Client: What is the target, and where does the binder sit?

Consultant: It is a DddA-like double-stranded DNA deaminase toxin from Micromonosporaceae, possibly just one domain. The site spans helices and loops, mixing nonpolar side chains with positively charged ones.

Client: Here is the target: MPEGLTDAARDLPRRQAKDPTSGVALIGGERIPMRSGRDPDAAADLKPAYKLIATTTDHLEAKLAARMRRDHITQAAVVTNNPPCDYTPYGCEKILSRLLPAGARLAVYVRDDDGQVRHWRTYTGNGRAIA

And the starting 76-residue minibinder: HRFDAERIERILDRLEEEIDEDDEEADAYELMIEGIRESLRAGNDPGVRFAISNLVENAKDEDDPDVQELRRILQQ

Folding the sequences together gives this model.
Amino acid sequence: MPEGLTDAARDLPRRQAKDPTSGVALIGGERIPMRSGRDPDAAADLKPAYKLIATTTDHLEAKLAARMRRDHITQAAVVTNNPPCDYTPYGCEKILSRLLPAGARLAVYVRDDDGQVRHWRTYTGNGRAIA
Amino acid sequence: HRFDAERIERILDRLEEEIDEDDEEADAYELMIEGIRESLRAGNDPGVRFAISNLVENAKDEDDPDVQELRRILQQ
């Protein structure tokens, strides 16, 4: 995990039932607090077929991917207090690379309730969902 | 409602073979097909219904017999 996220990972809240996922992104040395939750603009630049299946755009990682598309960010890291979803159909594990700009990289780290941080995955974008 | 996984898989195999690889949305159709397969394997009946509905709503040929069969399955 990048050193710039060490304190953020420690300070993430413990997740209670019904809490949104919380995280902090690191983009060019800047730390940006992030949360899951509805953002109707997160799918605005996706192909029509992907807008219909984009229930994952409420997820923190998908919202970060939308920011990366909008702001032309090619590298980011994020630490969260809940792993990316892998449910069927169209969980983040399946769809996130398609939401990221082609060649862009997003490194995801997860802090558990015991305070331990692990590297979840680094996603490389293929841009296939982008209109 | 329980879904007949073998019947649905055979329909999906035919639809997958019919995908026009030059269609810029071919990737999205493949993802929709795989979403149905994964939901079937997981026993996620609401997910199967949702994924079939998405495929049917995005079908290029509404009169395709396989698309119509999926519509009939949704009505069960």

What holds them together?

Consultant: Every structure and binding outcome here comes from computation rather than measurement. In binder helix 2, D27 hydrogen-bonds to target Y50 and forms salt bridges with target R98 and R128, while A28, L31 and M32 supply nonpolar contacts. In helix 3, binder F50 and A51 rest against target P89. Each trial mutates the best design so far, the template.

Client: How should E25A+E38M+F50Y+N58S rank against the template?

Consultant: Below it in predicted binding, with no reliable placement. Methionine cannot keep binder E38's salt bridge to target K94, which may contribute.

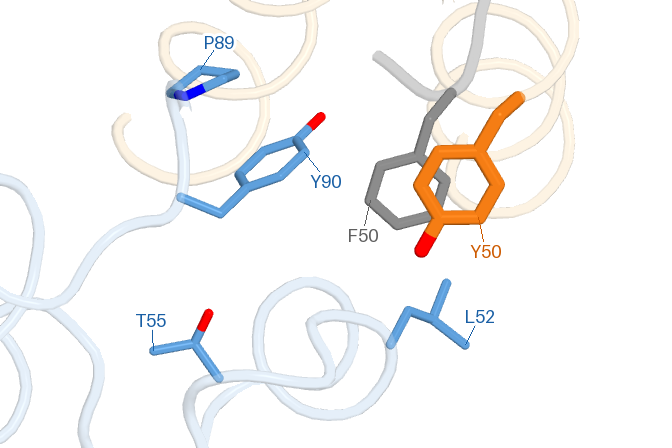
F50Y is shown with target L52, T55, P89 and Y90, the old side chain gray, the new orange and the target's residues blue. Dashes in these pictures mark polar contacts in a single prediction; the text counts only contacts that most of the models share.

Client: Would I regret ordering E25F+N54D?

Consultant: Probably; predicted binding gets worse. Both original residues only graze the target, and the variant's placement is uncertain, so contacts don't explain it.

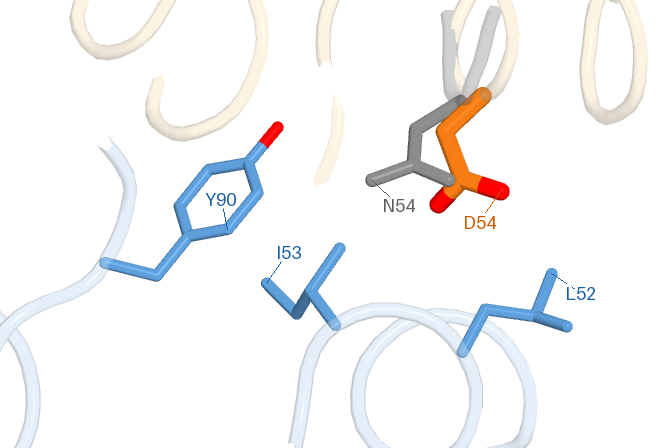
N54D is overlaid on the template's pose beside target L52, I53 and Y90.

Client: In the model, does G35D+N44Y tighten or loosen the complex?

Consultant: It loosens it greatly, leaving no dependable pose. Binder loop residue N44 hydrogen-bonds to target T88 in the template. Tyrosine may disrupt that, while aspartate may crowd a charge against target P89 and Y90.

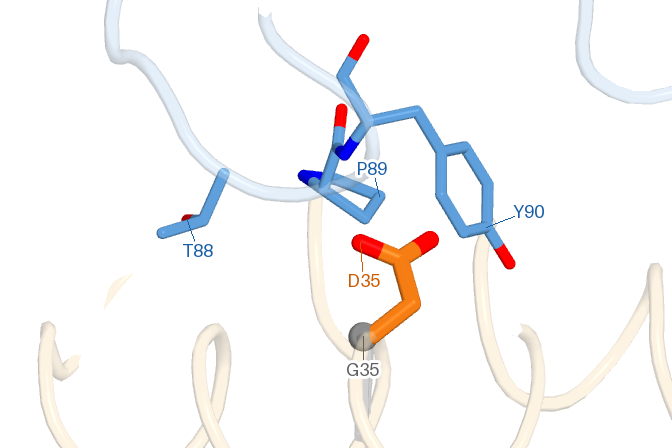
G35D is overlaid on the template's pose beside target T88, P89 and Y90.

Client: Where does E24V+E25H+D27E+F50Y land relative to the template?

Consultant: Below it, by prediction, with its position unresolved. Glutamate keeps binder D27's charge, but its extra length might misalign the bonds to target Y50, R98 and R128.

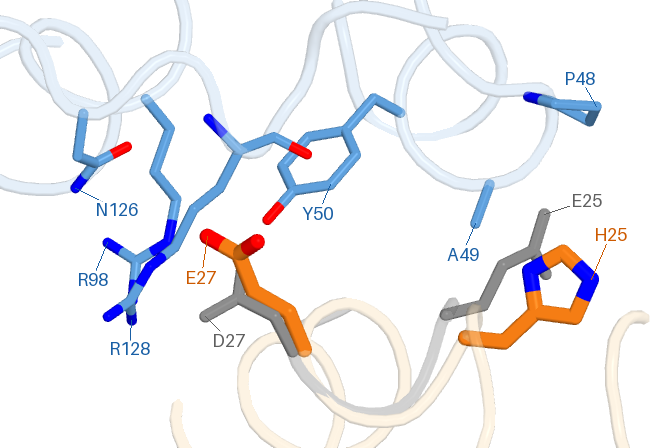
D27E+E25H is superimposed near target P48, A49, Y50, R98 and R128.

Client: How does L31Q+G35F rank?

Consultant: Far below the template, with no trustworthy predicted arrangement. Binder L31 lies against target Y50, K94 and R98, whose ring and hydrocarbon stems plausibly prefer leucine to polar glutamine. Phenylalanine may also overfill glycine's space.

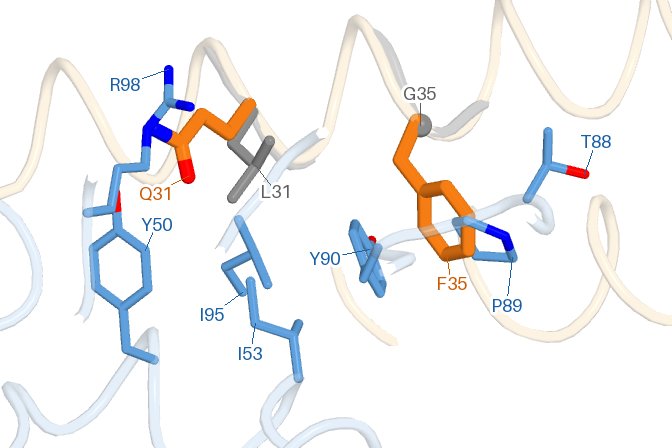
L31Q+G35F is superimposed near target Y50, I53, P89 and Y90.

Client: Is D27S+A28L+S39D+A42V an order I'd regret?

Consultant: Probably; expected binding is much worse, and the docking is unclear. Serine cannot make binder D27's salt bridges, and leucine may be too large where binder A28 meets target Y50.

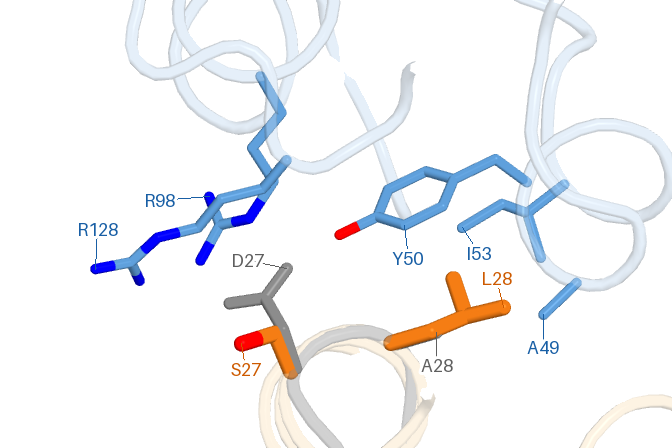
D27S+A28L is superimposed near target A49, Y50, R98 and R128.

Client: Does D27E+A28R+E34Q+E38V tighten or loosen things?

Consultant: It loosens the modelled complex sharply, with no settled pose. The binder loses acids near target K94 and gains a bulky arginine beside target Y50, probably a poor match for this positively charged site.

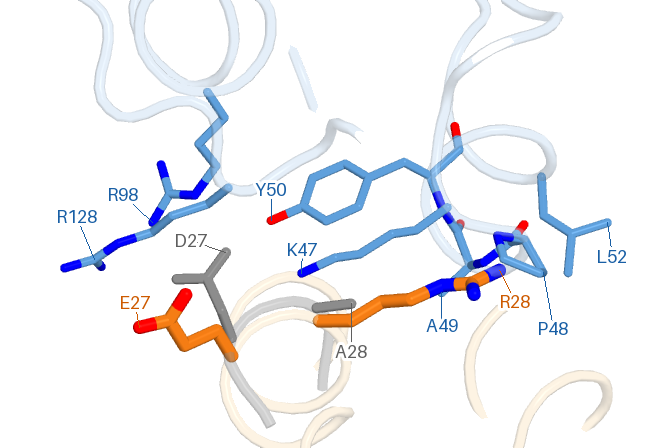
D27E+A28R is superimposed near target K47, Y50, R98 and R128.

Client: Where does A28P+E38Y+S39Y+N54F land?

Consultant: Below the template in the predictions, without a clear placement. Proline may distort helix 2, and binder E38's salt bridge to target K94 is forfeited, but neither effect is isolated.

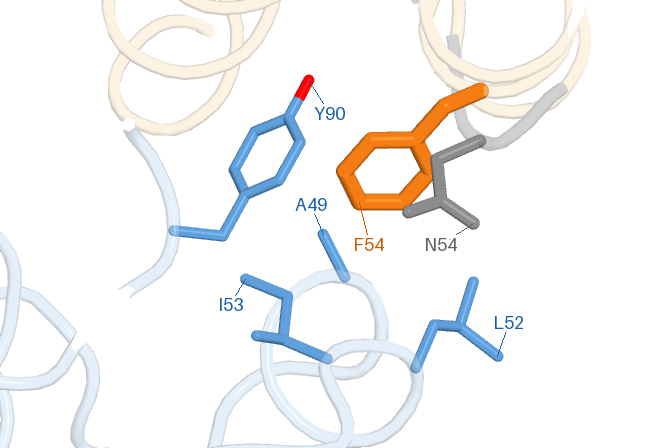
N54F appears with target A49, L52, I53 and Y90.

Client: How should I rank E24K+E25F?

Consultant: Below the template in predicted binding, with uncertain geometry. Binder loop residue E24 bonds to target K47 through its backbone, which lysine could also do, so repulsion between the lysines is one possible cause.

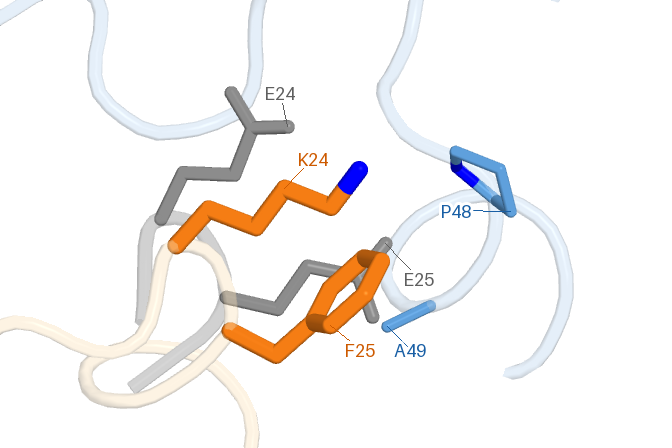
E24K+E25F is superimposed near target P48 and A49.

Client: Would I regret G47F+N54H?

Consultant: No, it improves predicted binding and becomes the template. Both helix 3 positions start out scarcely reaching the target. Now binder F47 covers target Y87, T88 and P89, while H54 meets target L52 and I53 and hydrogen-bonds to target Y90. The added rings apparently outweigh lost contacts, including hydrogen bonds from binder S39 to target T88 and from binder N44 to that residue's backbone.

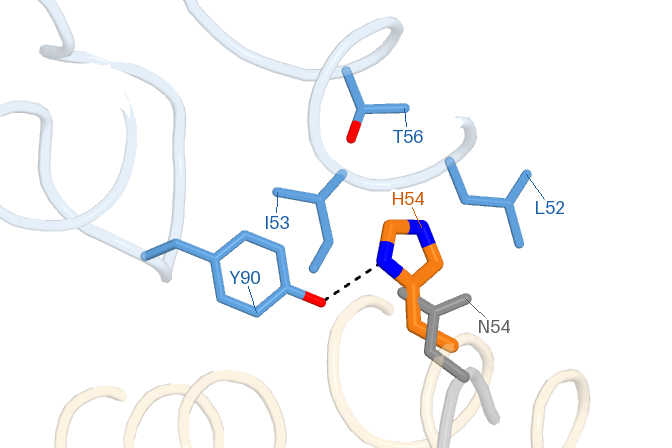
N54H appears with target L52, I53, T56 and Y90.

Client: Does E24D+E34R tighten or loosen the modelled complex?

Consultant: It loosens it. Binder D24 adds a salt bridge to target K47, but R34 replaces an acid near target K94 with a positive charge near target R98. That repulsion, plus the loss of binder H54's hydrogen bond, may outweigh the gain.

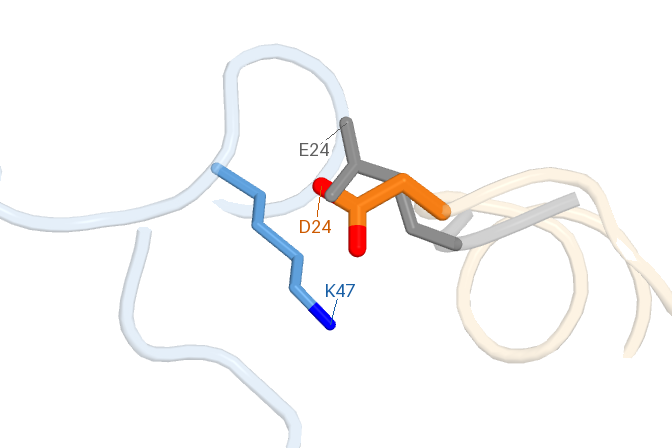
E24D appears with target K47.

Client: Where does F50L+N58A land?

Consultant: Far above the template in predicted binding, so both mutations carry forward. Binder L50 keeps target P89 but gives up target T56, and A58 only brushes target A49, where asparagine sits snugly. Smaller helix 3 side chains may let helix 2 settle: binder E25, D27 and M32 gain packing against target K47, Y50 and A49 respectively, although the salt bridge to target R98 goes.

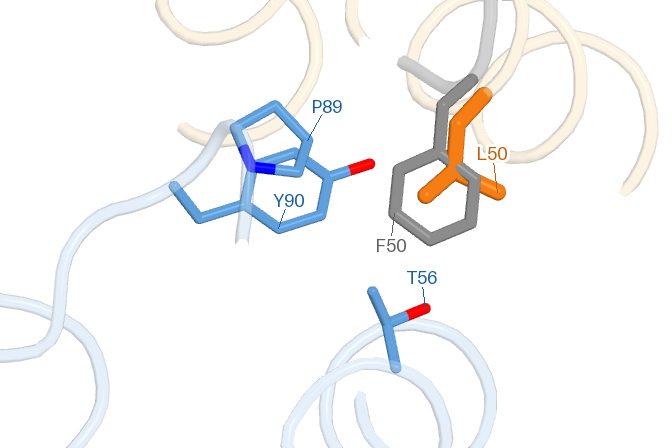
F50L appears with target T56, P89 and Y90.

Client: How does D27A+L31H+F47W+L50I rank?

Consultant: Far below the template, with no credible predicted pose. Alanine removes binder D27's charge and its hydrogen bond to target Y50, while histidine adds polarity where binder L31 meets target Y90 and K94. Any of the mutations could contribute.

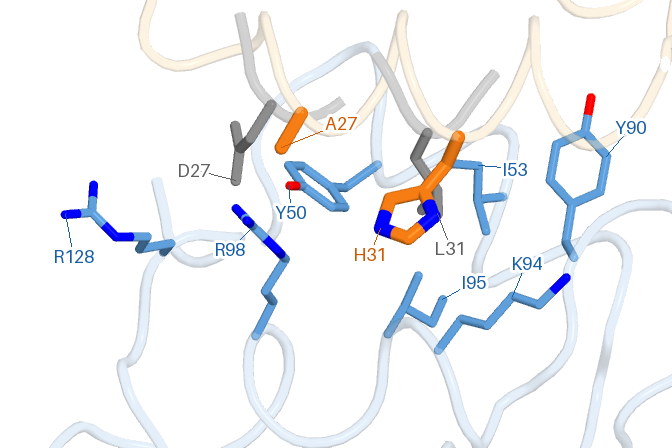
D27A+L31H appears with target Y50, Y90, K94, R98 and R128.

Client: Would I regret ordering E25M+E30F+G35A+A51V?

Consultant: No, computed binding improves, making this the template. Binder M25 trades glutamate's contact with target K47 and hydrogen bond to target A49's backbone for nonpolar contact with P48 and A49. Binder A35 reaches target P89 and Y90, which glycine only skims, and V51 keeps those same partners. Better filling may explain the gain, and binder D27's bridge to target R98 returns. Binder F30 makes no lasting target contact.

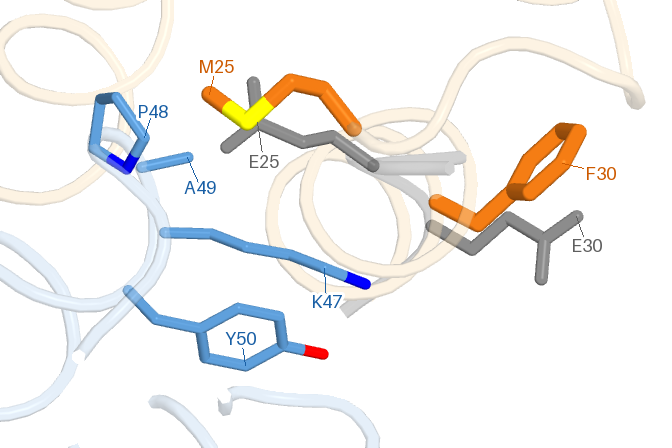
E25M+E30F appears with target K47, P48, A49 and Y50.

Client: Does L31F+M32V tighten or loosen the complex?

Consultant: It loosens it greatly in the model, leaving the placement doubtful. Binder L31 and M32 both nestle against target I53 and Y90. A rigid ring and a short, branched valine probably cannot reproduce that fit.

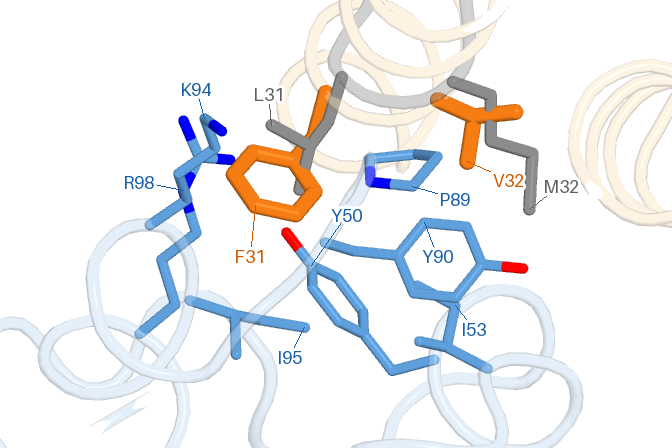
L31F+M32V appears with target Y50, I53, Y90 and K94.

Client: Where does M25L+D27E+E34D+F47Y land?

Consultant: Far below the template in predicted binding. Binder D34 gains a salt bridge to target K94, Y47 hydrogen-bonds to the backbone of target Y87 and T88, and L25 shifts from target A49 to L52. But binder E27 pairs with target K47 instead of R98 and R128, and binder L31 loses target Y90. The new bonds seemingly cannot repay those losses.

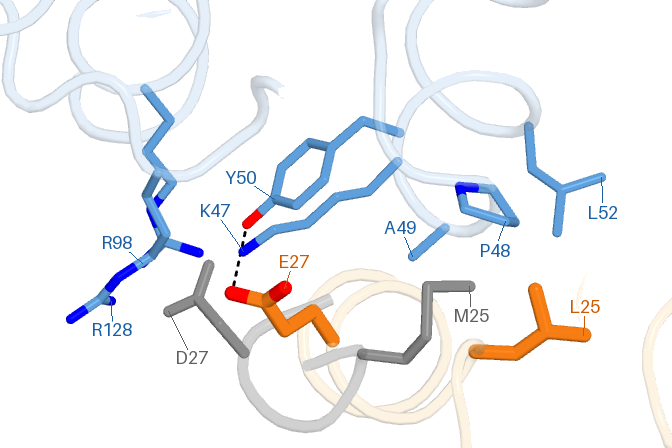
M25L+D27E is superimposed near target K47, P48, Y50, L52, R98 and R128.

Client: Which design is best overall?

Consultant: The one carrying G47F+N54H, F50L+N58A and E25M+E30F+G35A+A51V. It has a confidently modelled interface and is predicted to bind far better than the start: HRFDAERIERILDRLEEEIDEDDEMADAYFLMIEAIRESLRAGNDPFVRLVISHLVEAAKDEDDPDVQELRRILQQ

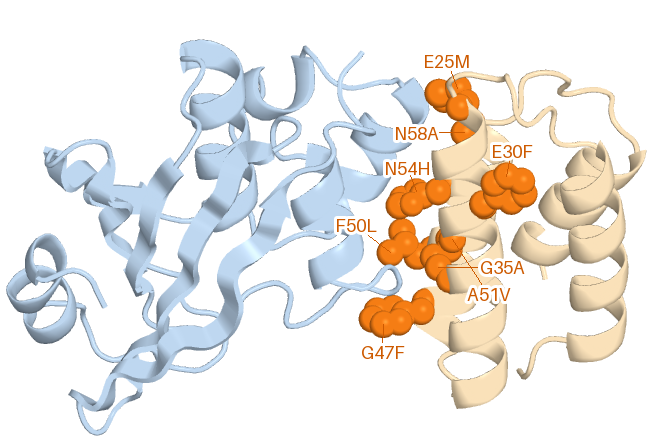
The final complex shows the target in pale blue and the binder in pale orange, with side chains that differ from the start as orange spheres.

Client: So what does this target want from a binder?

Consultant: Every trial combines mutations, so individual preferences are inferences. On binder helix 2, the predictions favor aspartate at 27 for target Y50, R98 and R128, leucine at 31 and methionine at 32 for target I53 and Y90, and methionine at 25 for target P48 and A49. Small alanines suit 28 and 35.

On helix 3, they favor nonpolar F47, L50 and V51 around target P89, a hydrogen-bonding histidine at 54 for target Y90, and alanine at 58.

They disfavor designs that lengthen or neutralize binder D27, put polar or aromatic residues at 31, crowd 28 or 35, or bring positive charge near the target's lysines and arginines. Extra polar bonds appear to be a poor trade when they disturb the existing fit.